# Editing a nanobody against a Mycoplasmatota 4-methyl-5(B-hydroxyethyl)-thiazole monophosphate biosynthesis protein

Target: MKILVLVHNHFNDIELGTTLAILSKWPSISKITIYNPDSTIKQVVGQCNVLKLDVEHTFNFDEYDAIFIPGGKGAQTLRKDTKSIEIIKKFRANKQKYIFAICDAPNVLYENKIIDDNISYSSYPIDTPFLFGAKRTEALATVDGNIVTGRSPYATFEFAFKILETLFKNNLEEVAKYKKALKGE

Starting nanobody, numbered sequentially: QVQLVESGGGLVQAGGSLRLSCAVSGRTSSILLMGWFRQAPGKEREFVATILWKAGNTLYADSVKGRFTISRDTAKNMVFLQMNSLKIEDTALYYCAVITILPYSPSELLRAVDYWGQGTQVTVSS

Modelled complex:
Amino acid sequence: MKILVLVHNHFNDIELGTTLAILSKWPSISKITIYNPDSTIKQVVGQCNVLKLDVEHTFNFDEYDAIFIPGGKGAQTLRKDTKSIEIIKKFRANKQKYIFAICDAPNVLYENKIIDDNISYSSYPIDTPFLFGAKRTEALATVDGNIVTGRSPYATFEFAFKILETLFKNNLEEVAKYKKALKGE
Amino acid sequence: QVQLVESGGGLVQAGGSLRLSCAVSGRTSSILLMGWFRQAPGKEREFVATILWKAGNTLYADSVKGRFTISRDTAKNMVFLQMNSLKIEDTALYYCAVITILPYSPSELLRAVDYWGQGTQVTVSS
């Protein structure tokens, strides 16, 4: 499993850091690439100014099995970034590839018809509910086929484990054991 | 980098109908919401209706709900406002508007506008 992380400045530090830490410990996840299409950006910085990550500007689409998009204030930049939106649409058009999005990022996916009114999803509960899709849920995490979504920074643990369960359906006992270990159980 | 040209205003009797049009040009790929706002003489500009450009979801001010319909044609870069059952209090200068960044609440809609048209006058007479 190889994962492309599409990220903008002012990403949510909890969502990105916690998800990557959980996923990076899984043996079958062999590559995680931090990516932004703007070649003038060398690093992205989280909204809390805690995490700073170097970014790559090119990738081979066929190499990656999944795209992950964190939320935060960076989702406002994502809304205006047509290159990023077209990349996500390309992942969505391929039934063998996965999309993982959390917080305000799923709202961007709905606004761009990457998620439509037939897809169940979680997203940040912004106070403009007319912008929500018909099957938006209040759940911390929602799985609909190859699309996994999370509601908020607080939802990140549930979101990350829904990703592992979705990717590794033949290893659910191992996923459950890993979840118990992270709980200190 | 977005230009807006409204048309279709005019004089109409109470109870009548009018359709406003707005042609959008320039960098239209960044549009999140299109909307209509209005300003009566001596009053502040107020929200009328908005549409999520790609997905088509709509929101209306309570004062126009059920009488006005916003629609769009993304292929022609047009947004429309069908105004039915017009009242004297609908008399105003009507502005087309573009929003490119998410407003976090409905009260933020006016402040969220990035680009305005020049307006088209609607006058409702008794």

All structures and binding outcomes here are computed, not measured.

## L32P, L33F and N57F

Q: How does the starting nanobody fare with L32P and L33F in CDR1 and N57F in CDR2?

A: The variant scores far below it, with no reliable binding pose. Originally, L32 touches target E111, L33 touches target F130, and N57 hydrogen-bonds to target Y110 and the backbone of F130 and F132. Phenylalanine cannot make those bonds, and proline may distort CDR1, but the edits' effects cannot be separated.

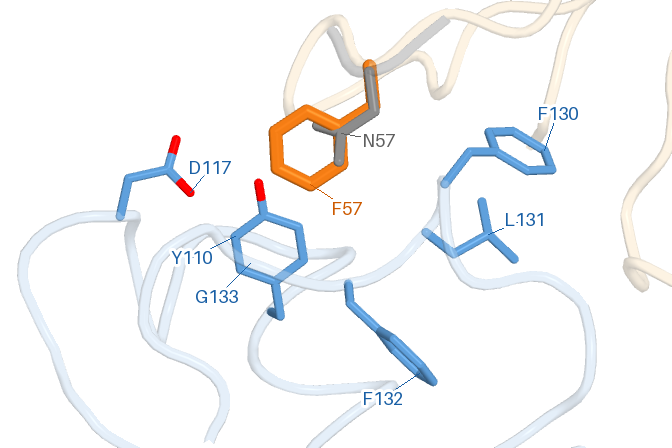
N57F overlaid on the earlier pose near target Y110, F130 and F132, with the old side chain gray, the new orange and target residues blue. Here and below, any dashes link polar atoms that lie close in one sampled model; the discussion ignores those that don't recur across predictions.

## P106V

Q: What does P106V in CDR3 do?

A: It scores level with the starting design, which stays. Proline rests against target D127. Valine, which has a backbone NH, forms a backbone hydrogen bond with D127 and touches target F130, without a net predicted benefit.

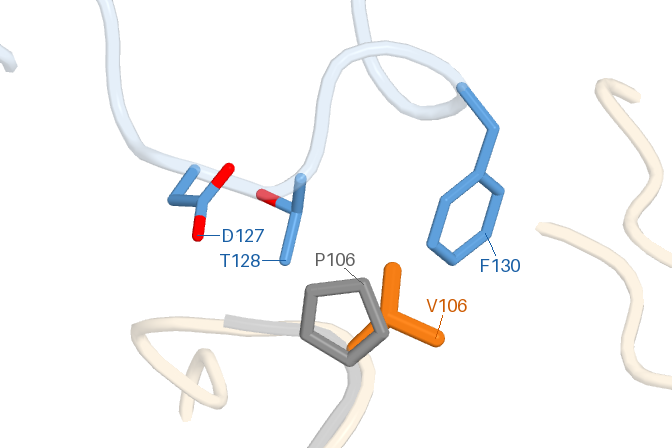
P106V beside target D127, T128 and F130.

## A55V

Q: What follows from A55V in CDR2?

A: This variant scores above the start and becomes the best design so far. Alanine touches target Y110, while valine also reaches E111, so its extra methyl groups probably fill the space better. Binder N57 shifts its nonpolar contact from target Y110 to F130, and binder I101 eases away from target Q76.

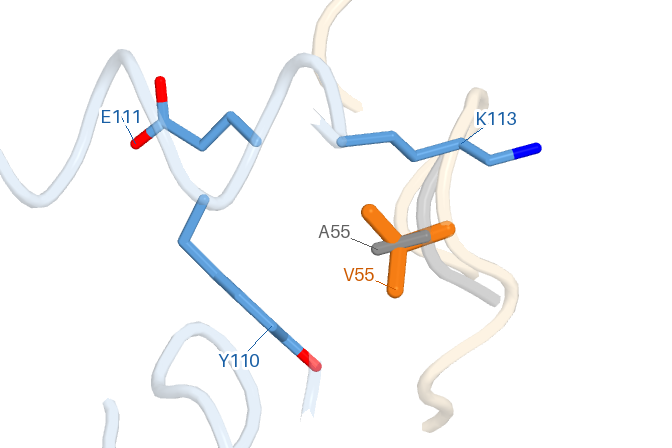
A55V near target Y110, E111 and K113.

## I101E, S105K and P106N

Q: With V55 in place, how do I101E, S105K and P106N in CDR3 fare?

A: They score about even with the best design so far and are not kept. E101 forms a salt bridge with target K80, which isoleucine only grazes. However, positions 105 and 106 loosen against target D127, and binder Y104 loses its hydrogen bond to target Q76. Gains and losses may cancel.

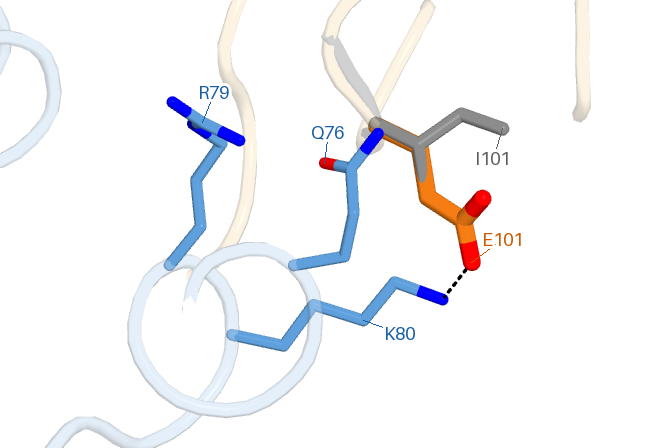
I101E near target Q76, R79 and K80.

## S105R

Q: What happens with S105R in CDR3?

A: The score is essentially unchanged, so serine stays. Both side chains lie against target D127, and despite the opposite charges, arginine forms no modelled salt bridge.

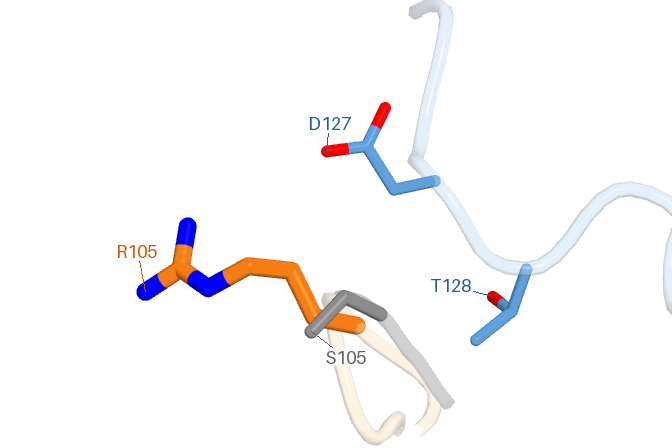
S105R beside target D127 and T128.

## V55A, L102V and P106V

Q: What comes of V55A in CDR2 with L102V and P106V in CDR3?

A: The variant scores below the best design so far and is dropped. Position 55 loses target E111, and the shorter V102 loses target I126, although V106 makes its backbone bond to target D127. Undoing the helpful A55V is a plausible cause, though not isolated here.

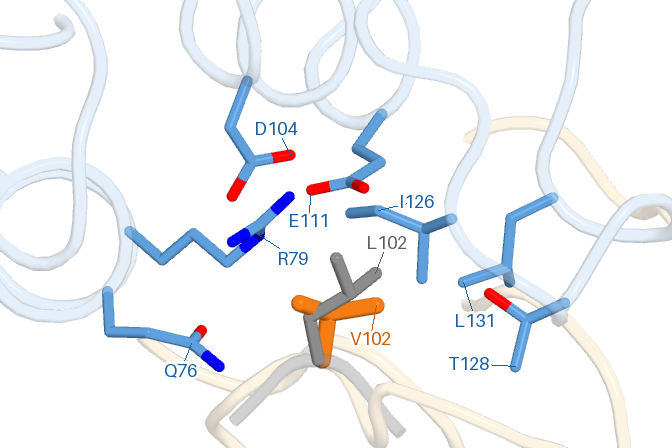
L102V near target Q76, R79, I126 and L131.

## M34V

Q: Does M34V in CDR1 make a difference?

A: It scores on a par with the best design so far and is not adopted. Neither side chain makes lasting contact with the target, which fits the result.

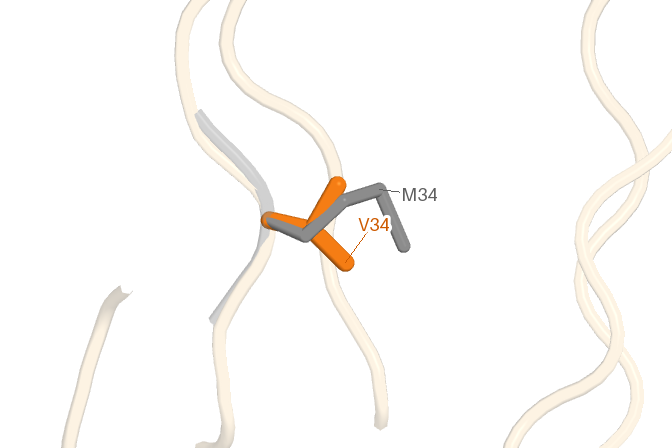
M34V, with no target residue close enough to draw.

## N57K, L59T and L102Y

Q: How about N57K and L59T in CDR2 with L102Y in CDR3?

A: Together they score far below the best design so far. K57 bonds to the backbone of target F132 but loses asparagine's bonds to Y110 and F130. T59 still touches target F130, with less nonpolar surface. Y102 gains a hydrogen bond to target E111 but loses the backbone bond to Q76. The new bonds apparently cannot replace the old, though no single edit can be blamed.

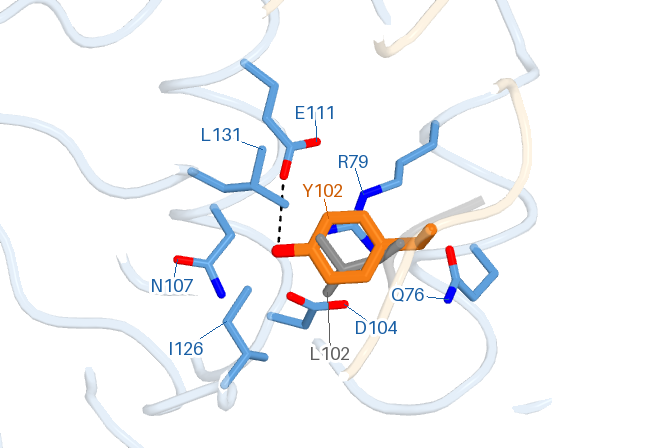
L102Y among target Q76, R79, E111, I126 and L131.

## L52V, L59N and I101L

Q: What results from L52V and L59N in CDR2 with I101L in CDR3?

A: This combination scores far below the best design so far. V52 keeps target L131 but loses Y110, and N59 puts a polar amide against target F130, which binder T50 and N57 no longer press against. L101 sits closer to target Q76 and K80. Thinner cover over the aromatic patch may explain the drop.

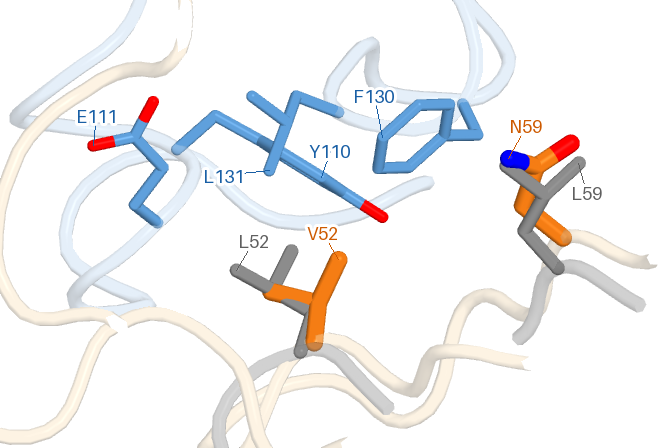
L52V and L59N near target Y110, F130 and L131.

## L59I

Q: What does L59I in CDR2 do alone?

A: It scores below the best design so far. Isoleucine still touches target F130, but binder T50 loses that contact, while binder T100 gains a hydrogen bond to target K80. The two isomers are similarly hydrophobic, so shape probably matters: branching nearer the backbone may fit F130 less well.

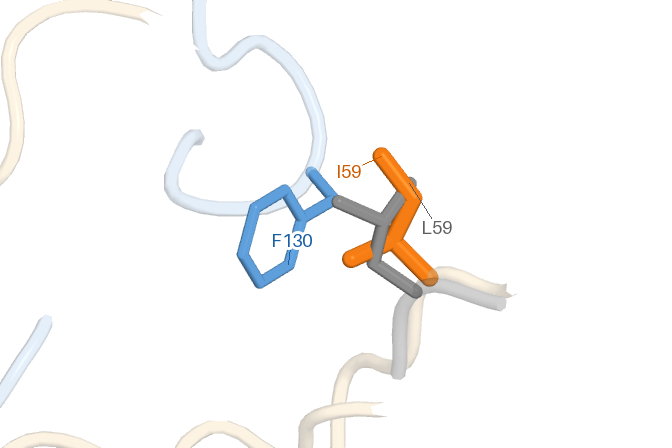
L59I beside target F130.

## S30D, L33Y and Y104K

Q: How do S30D and L33Y in CDR1 fare with Y104K in CDR3?

A: They score far below the best design so far, and the pose becomes too uncertain to read. Beforehand, S30 grazes target K80, L33 meets F130, and Y104 touches I126 and hydrogen-bonds to Q76 and D127's backbone. Losing that ring or crowding F130 could each contribute. Both variants with an aromatic residue at 33 lack a reliable pose, but both carry other edits.

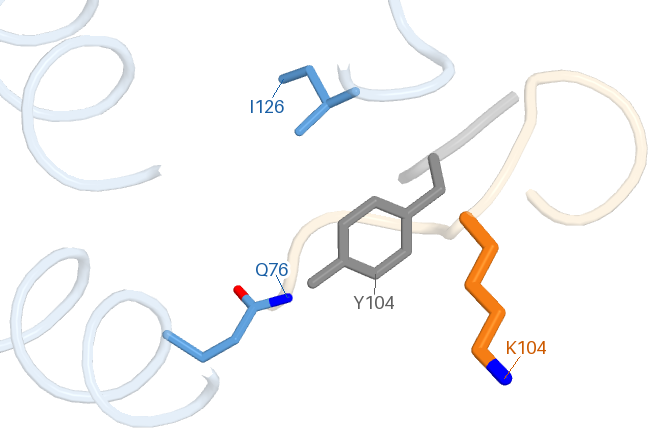
Y104K near target Q76 and I126.

## L32V, I101A and S105G

Q: What follows from L32V in CDR1 with I101A and S105G in CDR3?

A: The variant scores far below the best design so far. Position 32 trades target E111 for R79, position 101 remains peripheral, and G105 only brushes target D127. Lost packing and a more flexible CDR3 are possible reasons, but these modest contact changes leave the size of the drop unexplained.

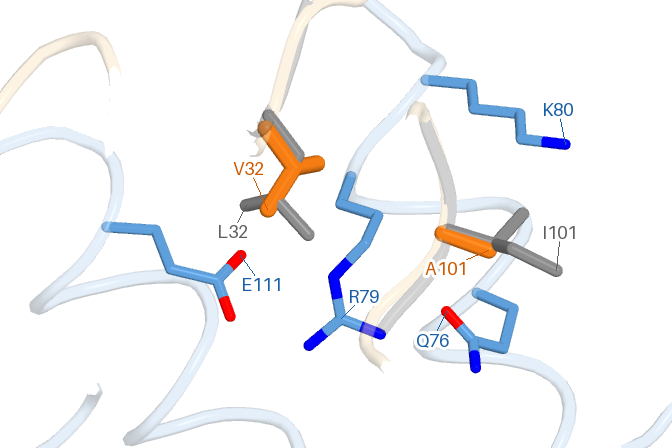
L32V and I101A near target Q76, R79, K80 and E111.

## L32F

Q: What is the effect of L32F in CDR1?

A: It scores below the best design so far. Phenylalanine keeps target E111 and adds L131, but binder L52 loses target Y110. The ring may disturb the neighbouring CDR2 fit.

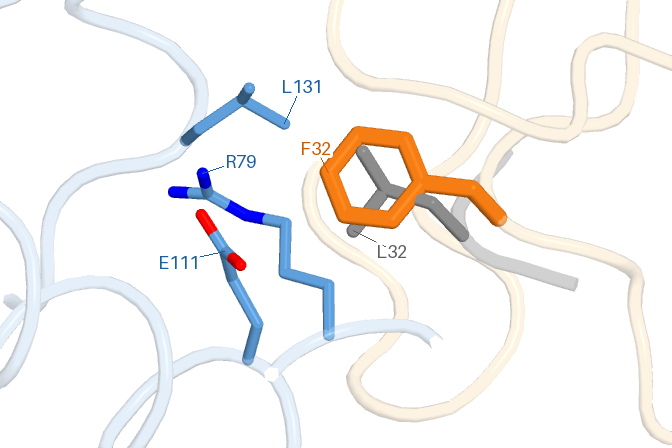
L32F near target R79, E111 and L131.

## P103S

Q: How does P103S in CDR3 turn out?

A: It scores far below the best design so far, leaving no trustworthy pose. P103 hydrogen-bonds through its backbone to target T128. Serine could offer the same backbone carbonyl, so proline's likely contribution is holding the loop in shape.

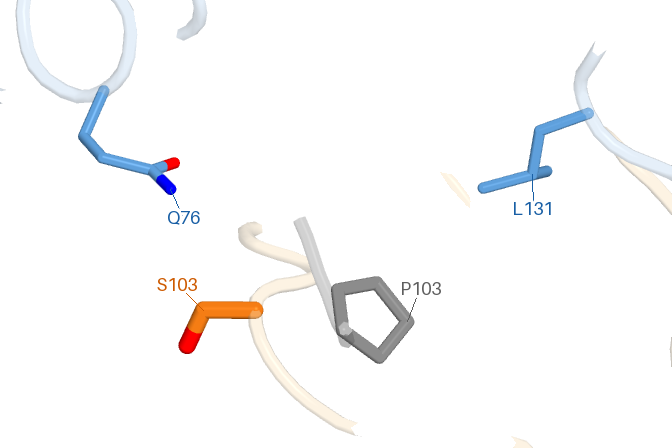
P103S near target Q76 and L131.

## L102V

Q: What does L102V in CDR3 do by itself?

A: It roughly ties with the best design so far, and leucine stays. Valine loses target I126 but keeps R79, L131 and the backbone bond to Q76. Those contacts appear sufficient, which points further to V55A as the cost in the earlier combination.

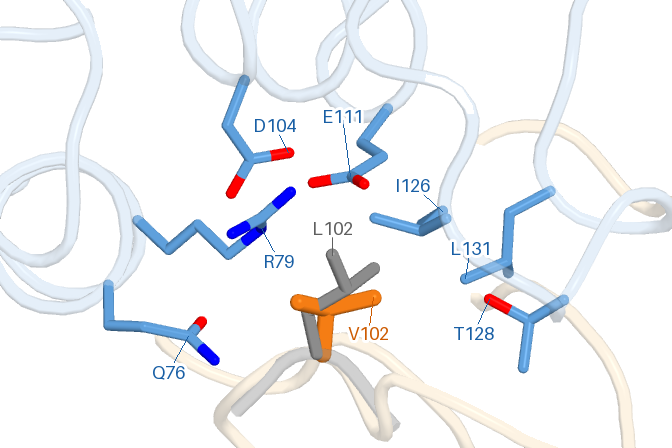
L102V near target Q76, R79, I126 and L131.

## I101G, P106V and L109I

Q: What comes of I101G, P106V and L109I in CDR3?

A: This variant scores above the best design so far and replaces it. G101, like isoleucine, only skims the target. V106 adds the backbone bond to target D127, and I109 reaches target F130, which leucine does not steadily touch. The new nonpolar contact may help, and P106V alone was neutral in the starting design, but no edit is isolated here.

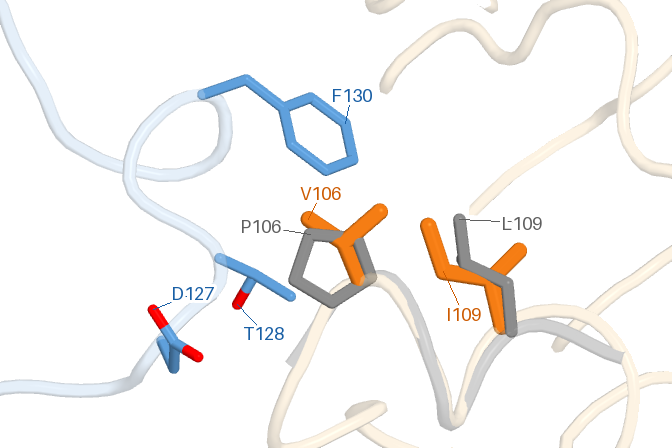
P106V and L109I near target D127, T128 and F130.

## The resulting design

The overall best carries A55V, I101G, P106V and L109I. It scores far above the start, and its interface is predicted with confidence.

Final sequence: QVQLVESGGGLVQAGGSLRLSCAVSGRTSSILLMGWFRQAPGKEREFVATILWKVGNTLYADSVKGRFTISRDTAKNMVFLQMNSLKIEDTALYYCAVITGLPYSVSEILRAVDYWGQGTQVTVSS

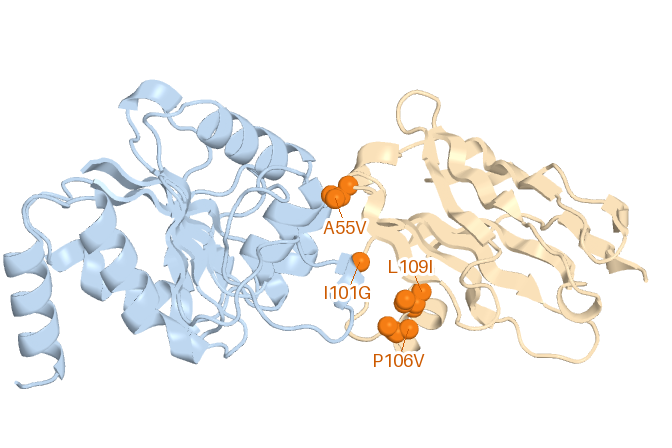
The final complex, with the target pale blue, the binder pale orange and side chains that differ from the start as orange spheres.

## What this target wants

The predictions favor well-fitted, mostly aliphatic cover over target Y110, E111, F130 and L131. Binder L32, L52 and V55 serve the Y110 and E111 side, while L33, T50, L59 and I109 surround F130. Single edits support valine over alanine at 55, leucine over phenylalanine at 32, and leucine over isoleucine at 59. Within this patch, binder N57 supplies a compact amide that bonds to target Y110 and the nearby backbone.

In CDR3, the predictions favor proline at 103 and preserved backbone bonds from binder 102, 103, 104 and 106 to target Q76, T128 and D127. Position 102 accepts leucine or valine, Y104 adds a bond to target Q76, and 101 can be as small as glycine. Charges placed near target K80 or D127 bring no predicted gain.

Avoid losing P103, putting a ring at 32 or changing the shape of L59. Replacing N57 or Y104, enlarging L33 and shortening L52 also look risky, although that evidence comes only from combined edits.